Scientist: The target is a DUF6916 domain-containing protein from Oceanospirillaceae: MSALLGSKVAVFDSAENSVQLSVVSVEKSPIDGDDWEGFAVLFNGDESFRIPQGSYRAVHDSFGQEEIFITAHGPTEYQTVISRKR

The starting nanobody, numbered sequentially rather than by an antibody scheme, is: QVQLQESGGGLVQPGGSLRLSCAASGFTFSSYYMSWVRQAPGEGREWVSDITAGDGRTFYADSVKGRFTIARDNVKNTLYLLMDSLKSDDTAVYYCARLREGTIVNPTTGPDHWGQGTQVTVSS

A model of the two together, with the target as the first chain:
Amino acid sequence: MSALLGSKVAVFDSAENSVQLSVVSVEKSPIDGDDWEGFAVLFNGDESFRIPQGSYRAVHDSFGQEEIFITAHGPTEYQTVISRKR
Amino acid sequence: QVQLQESGGGLVQPGGSLRLSCAASGFTFSSYYMSWVRQAPGEGREWVSDITAGDGRTFYADSVKGRFTIARDNVKNTLYLLMDSLKSDDTAVYYCARLREGTIVNPTTGPDHWGQGTQVTVSS
């Protein structure tokens, strides 16, 4: 997960529109624990697009391809929480 | 049929206040991310403010932050823009706009439905 910080993640919707998001922080999420590995990833976009809340396909070298749920935290700021069972 | 109808515009002096309303019908209003976008004469559209579905987070363009407040009433299916400390630069037609969840969009060209707009004129 540390390879994400400072890199770009490609995000696609179901119509295959895509944007690049810059990863600005990666922190352990509240669900992280003995049974679950969890990270909150914060992103910056730009003024040319909006990503309304929903599920999107994320692509990055460190994890390949994952479905993520994105929430908007500002007009150019977004978050996802990634969790995996240990 | 999706409909968005703005009202509440008018002529106001600098420093004045207005409240815009947008009546929504034909869809489940509470499920949609909503925006205000404005267009001054001879200019392109300018994004003003957003409010999310669900938790109701609000976002503002720097040009209006601290002066404008977006709000929604999911019982009355109405979106609001409360405008204080109005300036001549705020003169524009104000549009209510709807964004589809799960779709990456441009904020001024990508909304899937728009109202007819309401004119706000700030003049001394």

Colleague: All structures and binding changes here are computed predictions, not measurements.

Scientist: How does the first trial fare, with G102Y and T103W in CDR3?

Colleague: It ranks far worse than the start, which remains the running best. Both original residues use their backbones to hydrogen-bond with target Y56, and the variant cannot be placed reliably on the target. Two large aromatics may crowd this stretch, or the loop may need glycine's flexibility.

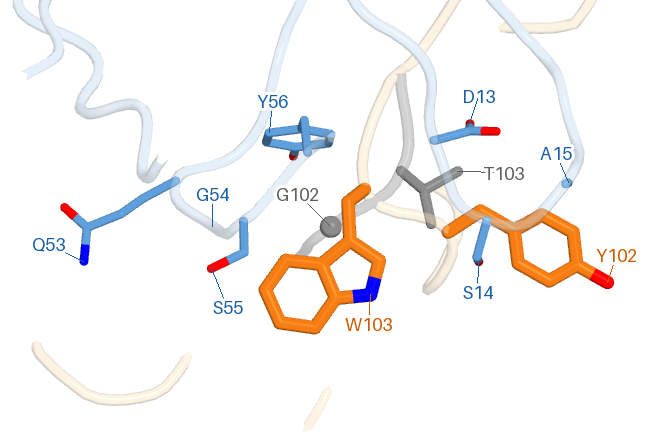
Binder swaps G102Y and T103W are shown with target D13, S14, Q53 and Y56, with old side chains gray, new ones orange and target residues blue. Only one of the repeated predictions is pictured each time, with dashes for its possible hydrogen bonds; the description keeps to bonds found in a majority of the models.

Scientist: What about T52D in CDR2, with N106T and P111F in CDR3?

Colleague: This is a better predicted binder, so all three carry forward. Binder T52 has no steady contact, whereas D52 hydrogen-bonds to the backbone of target Q53. N106T trades a bond to the target S48 backbone for light contact with S48 and F49, and neither residue at 111 steadily meets the target.

Elsewhere, binder R57 and G102 gain bonds to the backbones of target A72 and S14, respectively, while the bonds to target Y56 disappear. The new bonds may outweigh the losses, but no single swap can take the credit.

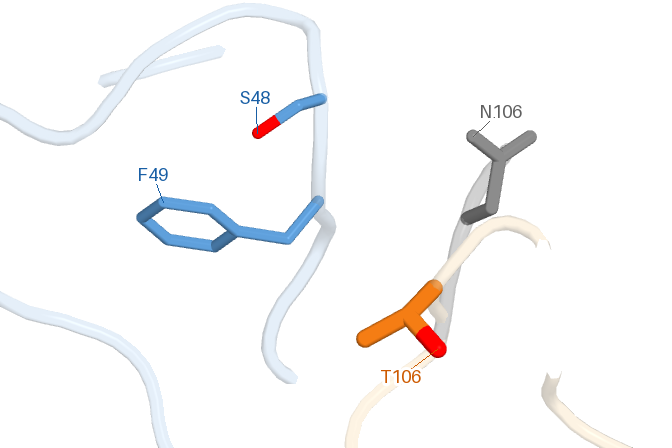
Binder swap N106T is shown with target S48 and F49.

Scientist: And D50Q in CDR2 together with V105N in CDR3?

Colleague: The pair is predicted to weaken binding greatly and is dropped. In the running best, binder D50 forms a salt bridge with target R50, while V105 pairs backbones with that arginine and rests against it and target P52. The variant has no dependable bound arrangement. Losing the negative charge is a plausible cause, though this trial cannot separate the swaps.

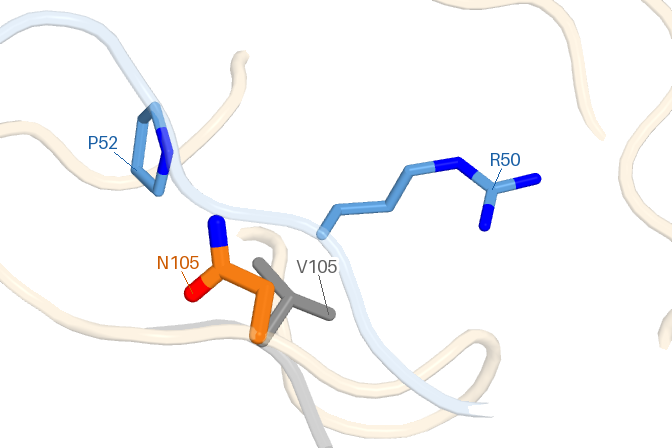
Binder swap V105N appears with target R50 and P52.

Scientist: What comes of F29V in CDR1 and P107N in CDR3?

Colleague: That design ranks far better and becomes the running best. Position 29 has no steady contact before or after, and 107 only grazes target S48 either way. Binder framework residue W47 gains packing against target P75, while binder R57 loses its packing against target A72. These small shifts don't explain so large a gain. Removing proline might let CDR3 settle differently, but that is conjecture.

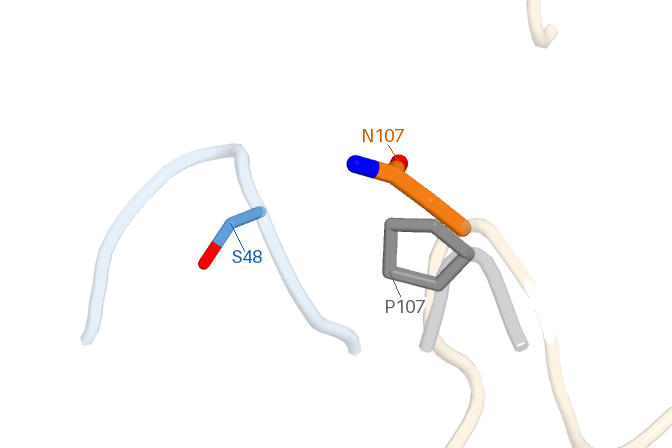
Binder swap P107N is shown beside target S48.

Scientist: How about T109S alone, in CDR3?

Colleague: The ranking is about the same, and T109 stays. Neither side chain steadily contacts the target, so removing a methyl group while keeping the hydroxyl seems to matter little.

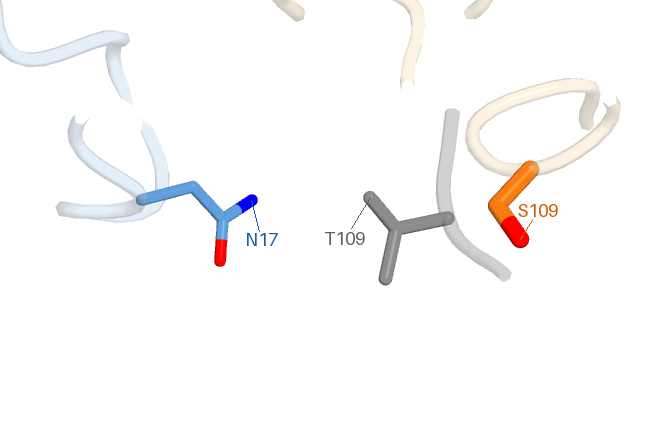
Binder swap T109S is drawn with target N17.

Scientist: What happens with D50Q, T103L and F111Q?

Colleague: They are expected to hurt badly, and none is kept. Binder Q50 still lies against target R50, but a neutral amide cannot form the salt bridge. Q111 loses phenylalanine's faint contact with the same arginine. L103 sits more firmly against target D13 than threonine does, yet that apparently cannot compensate. Binder D52 also loses its bond to target Q53, and W47 its contact with target P75.

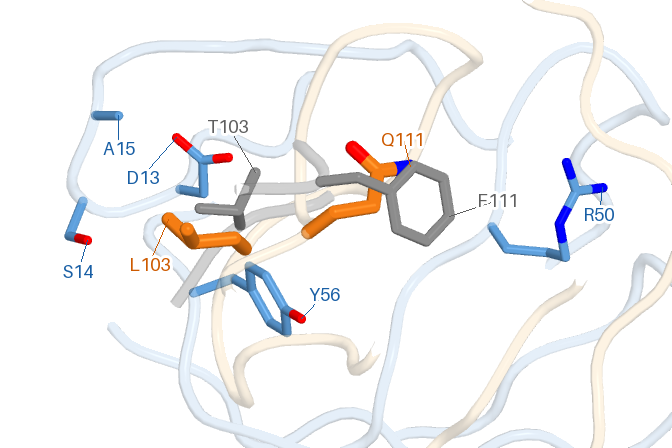
Binder swaps T103L and F111Q appear with target D13, S14, R50 and Y56.

Scientist: Where do T103H and V105N land?

Colleague: They make a poorer predicted binder, so the running best stands. Binder T103 brushes target D13 and P52, and histidine extends that light contact to S14, A15 and N17. N105 retains valine's backbone bond and packing with target R50, and binder N107 even gains a hydrogen bond to that arginine. The contacts don't account for the decline.

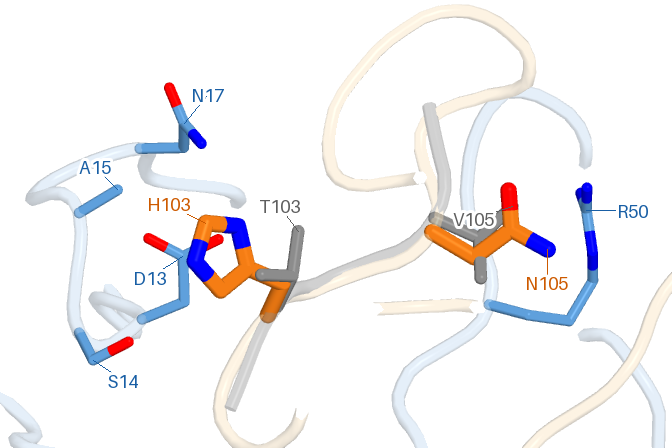
Binder swaps T103H and V105N are shown with target D13, S14, A15, N17 and R50.

Scientist: And Y33V in CDR1 with I104L in CDR3?

Colleague: These are predicted to destabilize the complex substantially and are set aside. Binder I104 nestles among target D13, V19, F49, I51 and Y56, a largely hydrophobic patch. Leucine keeps the backbone bond to D13 but loses F49 and reaches the polar N17 and S18. Binder V33 still meets target P52, as tyrosine does, while binder W47 loses target R50 and P75, and binder D52 switches from target Q53 to R50. Leucine's different branching may fit less well, although shrinking residue 33 could also be responsible.

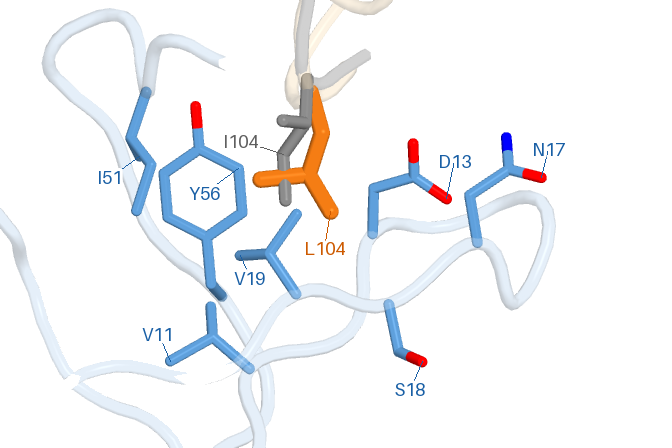
Binder swap I104L is drawn with target D13, N17, S18, V19, I51 and Y56.

Scientist: What does V105T do by itself?

Colleague: Predicted binding is essentially unchanged, so V105 stays. Threonine preserves the backbone bond and packing with target R50, and the backbone of binder N107 gains a bond to that residue. Threonine branches as valine does, which may be why its added polarity is tolerated.

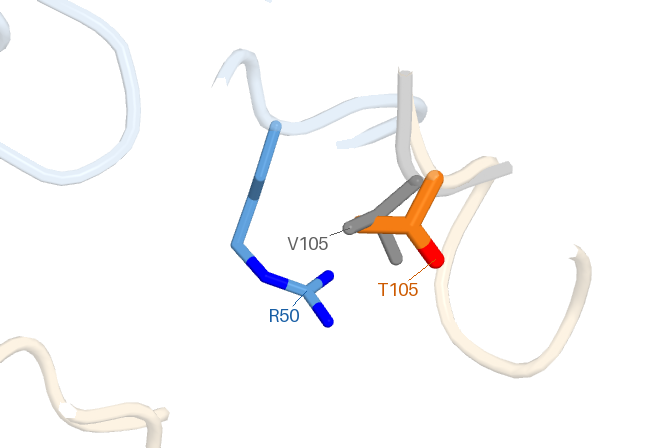
Binder swap V105T appears beside target R50.

Scientist: How does R57M in CDR2 fare alongside I104N?

Colleague: It ranks far worse, and neither swap is kept. No trustworthy placement emerges, so only the old contacts offer clues. Methionine cannot reproduce the hydrogen bond from binder R57 to the target A72 backbone, and asparagine would bring a polar amide to target V19, F49 and I51. Either could be costly.

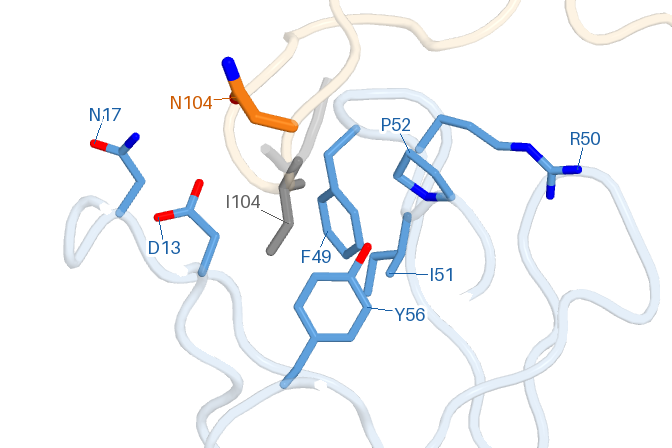
Binder swap I104N is shown with target D13, F49, I51 and Y56.

Scientist: What about F111S on its own?

Colleague: That is a much poorer predicted binder, so F111 remains. The phenylalanine only skims target R50, yet with serine the bound arrangement becomes uncertain. So slight a contact doesn't explain the loss. The ring may instead support the shape of CDR3.

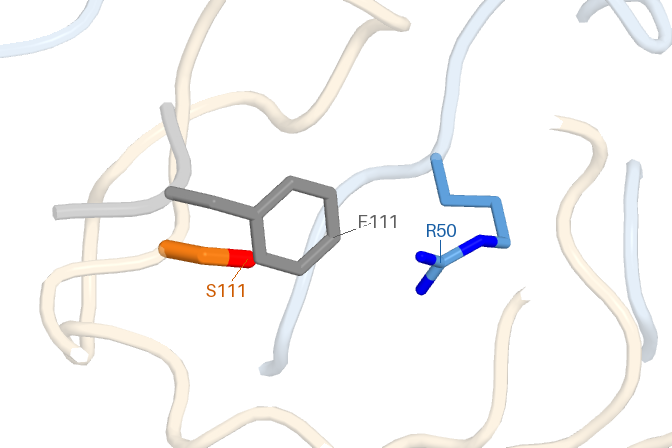
Binder swap F111S is drawn with target R50.

Scientist: And D50K combined with I104Y?

Colleague: They are expected to hurt severely and are discarded. Lysine would face target R50 with a like charge in place of the salt bridge, and tyrosine may be too large for isoleucine's place by target V19, F49 and I51. Both are inferences, since the variant has no reliable modelled interface.

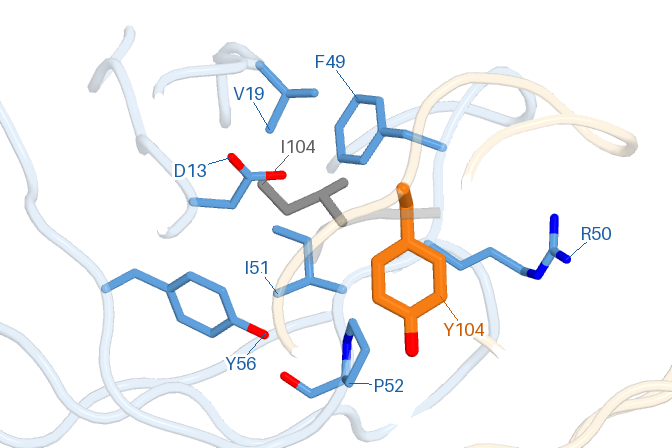
Binder swap I104Y, laid onto the earlier design's pose, appears with target D13, V19, F49, I51 and Y56.

Scientist: What happens when D50Q is the only swap?

Colleague: It is predicted to weaken binding sharply, so D50 stays. Aspartate lies against target R50 and pairs with its charge, while the glutamine variant finds no convincing placement. This swap alone is enough for a large loss, which suggests that the salt bridge matters and fits every earlier trial that changes binder D50.

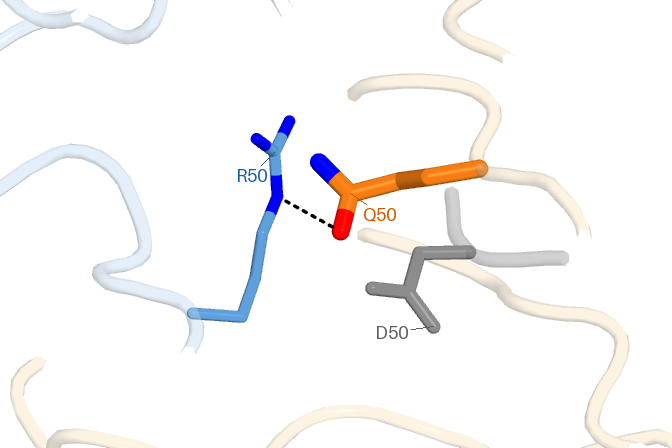
Binder swap D50Q is shown with target R50.

Scientist: How does L99A in CDR3 turn out?

Colleague: It is predicted to stabilize the complex and joins the running best. Leucine rests against target P52, whereas alanine has no steady target contact. Meanwhile, the backbone of binder T106 gains a hydrogen bond to target R50. The smaller side chain may give the loop room to adjust, making the lost contact worth giving up.

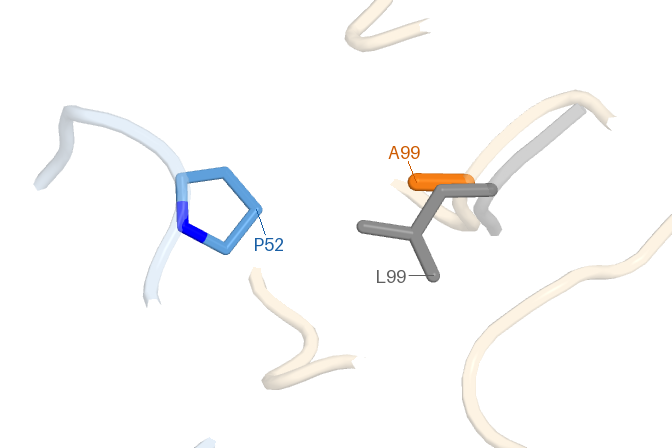
Binder swap L99A appears with target P52.

Scientist: What about Y33S, G102Y and I104Y together?

Colleague: The trio ranks far worse, leaving the running best unchanged. Beforehand, binder Y33 leans on target P52, G102 bonds through its backbone to target S14, and I104 occupies the hydrophobic patch. The variant's position is unresolved. Serine removes an aromatic surface and the new tyrosines may crowd CDR3, but their effects cannot be separated.

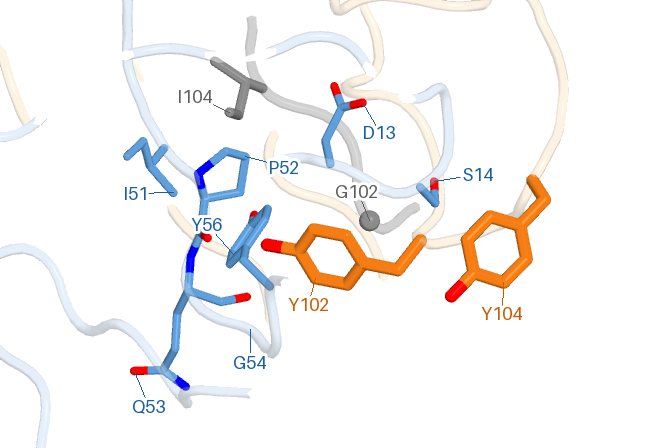
Binder swaps G102Y and I104Y, laid onto the earlier design's pose, are shown with target D13, S14, I51, P52 and Y56.

Scientist: And D52V with T103Y and V105E?

Colleague: This is a far poorer predicted binder and is not carried forward. Valine cannot make the side-chain bond from binder D52 to the target Q53 backbone. Tyrosine adds bulk where T103 makes only glancing contacts, and glutamate replaces the compact V105 against target R50. An acid near arginine might look attractive, but it doesn't rescue this combination. With no reliable placement, the cause stays open.

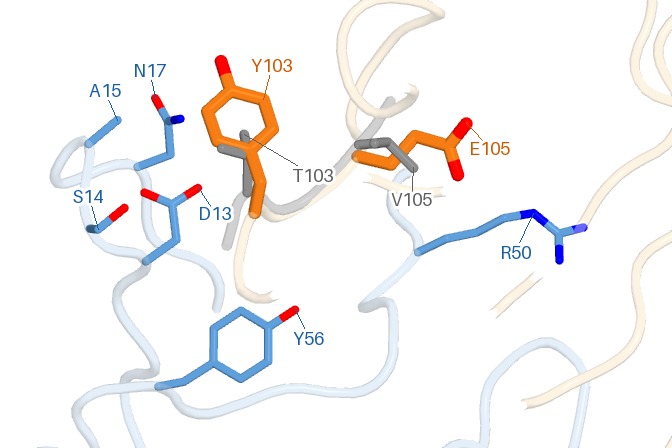
Binder swaps T103Y and V105E are drawn with target D13, S14, N17, R50 and Y56.

Scientist: Which design is best overall?

Colleague: The one carrying F29V, T52D, L99A, N106T, P107N and P111F. It ranks far better than the start and has a confidently predicted interface: QVQLQESGGGLVQPGGSLRLSCAASGFTVSSYYMSWVRQAPGEGREWVSDIDAGDGRTFYADSVKGRFTIARDNVKNTLYLLMDSLKSDDTAVYYCARAREGTIVTNTTGFDHWGQGTQVTVSS

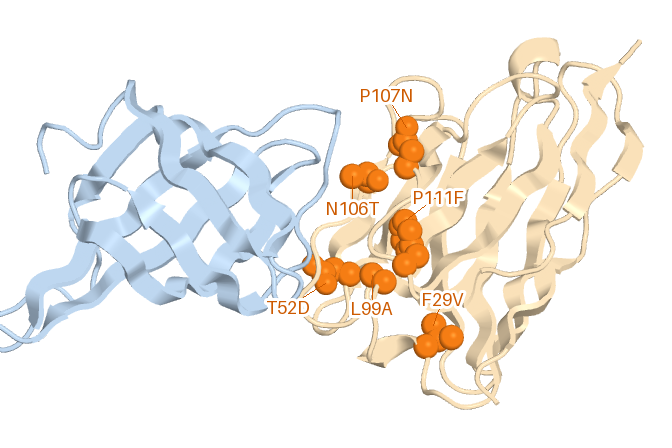
The whole final complex is shown with the target pale blue, the binder pale orange and side chains that differ from the start as orange spheres.

Scientist: So what does this target want from a binder?

Colleague: The predictions favor surrounding target R50, with an acidic binder D50 for its charge, W47 alongside, and backbone bonds from 105 and 106. A compact, branched valine or threonine suits 105. They also favor binder I104 against target V19, F49 and I51, with its backbone bonded to target D13, and glycine at 102 beside target S14.

Around these, binder D52 and R57 offer hydrogen bonds to the target backbone at Q53 and A72. Aromatic binder residues supply packing, Y33 against target P52 and F59 against target A72, G74 and P75. Alanine is preferred to leucine at binder 99, and phenylalanine to serine at 111, despite little direct contact. V29 and N107 are supported only as a pair.

The clearest things to avoid are neutralizing binder D50 and replacing F111 with serine. Designs with bulkier residues at 102 or 103, or any tested replacement for I104, also rank worse, though that evidence comes entirely from combined swaps.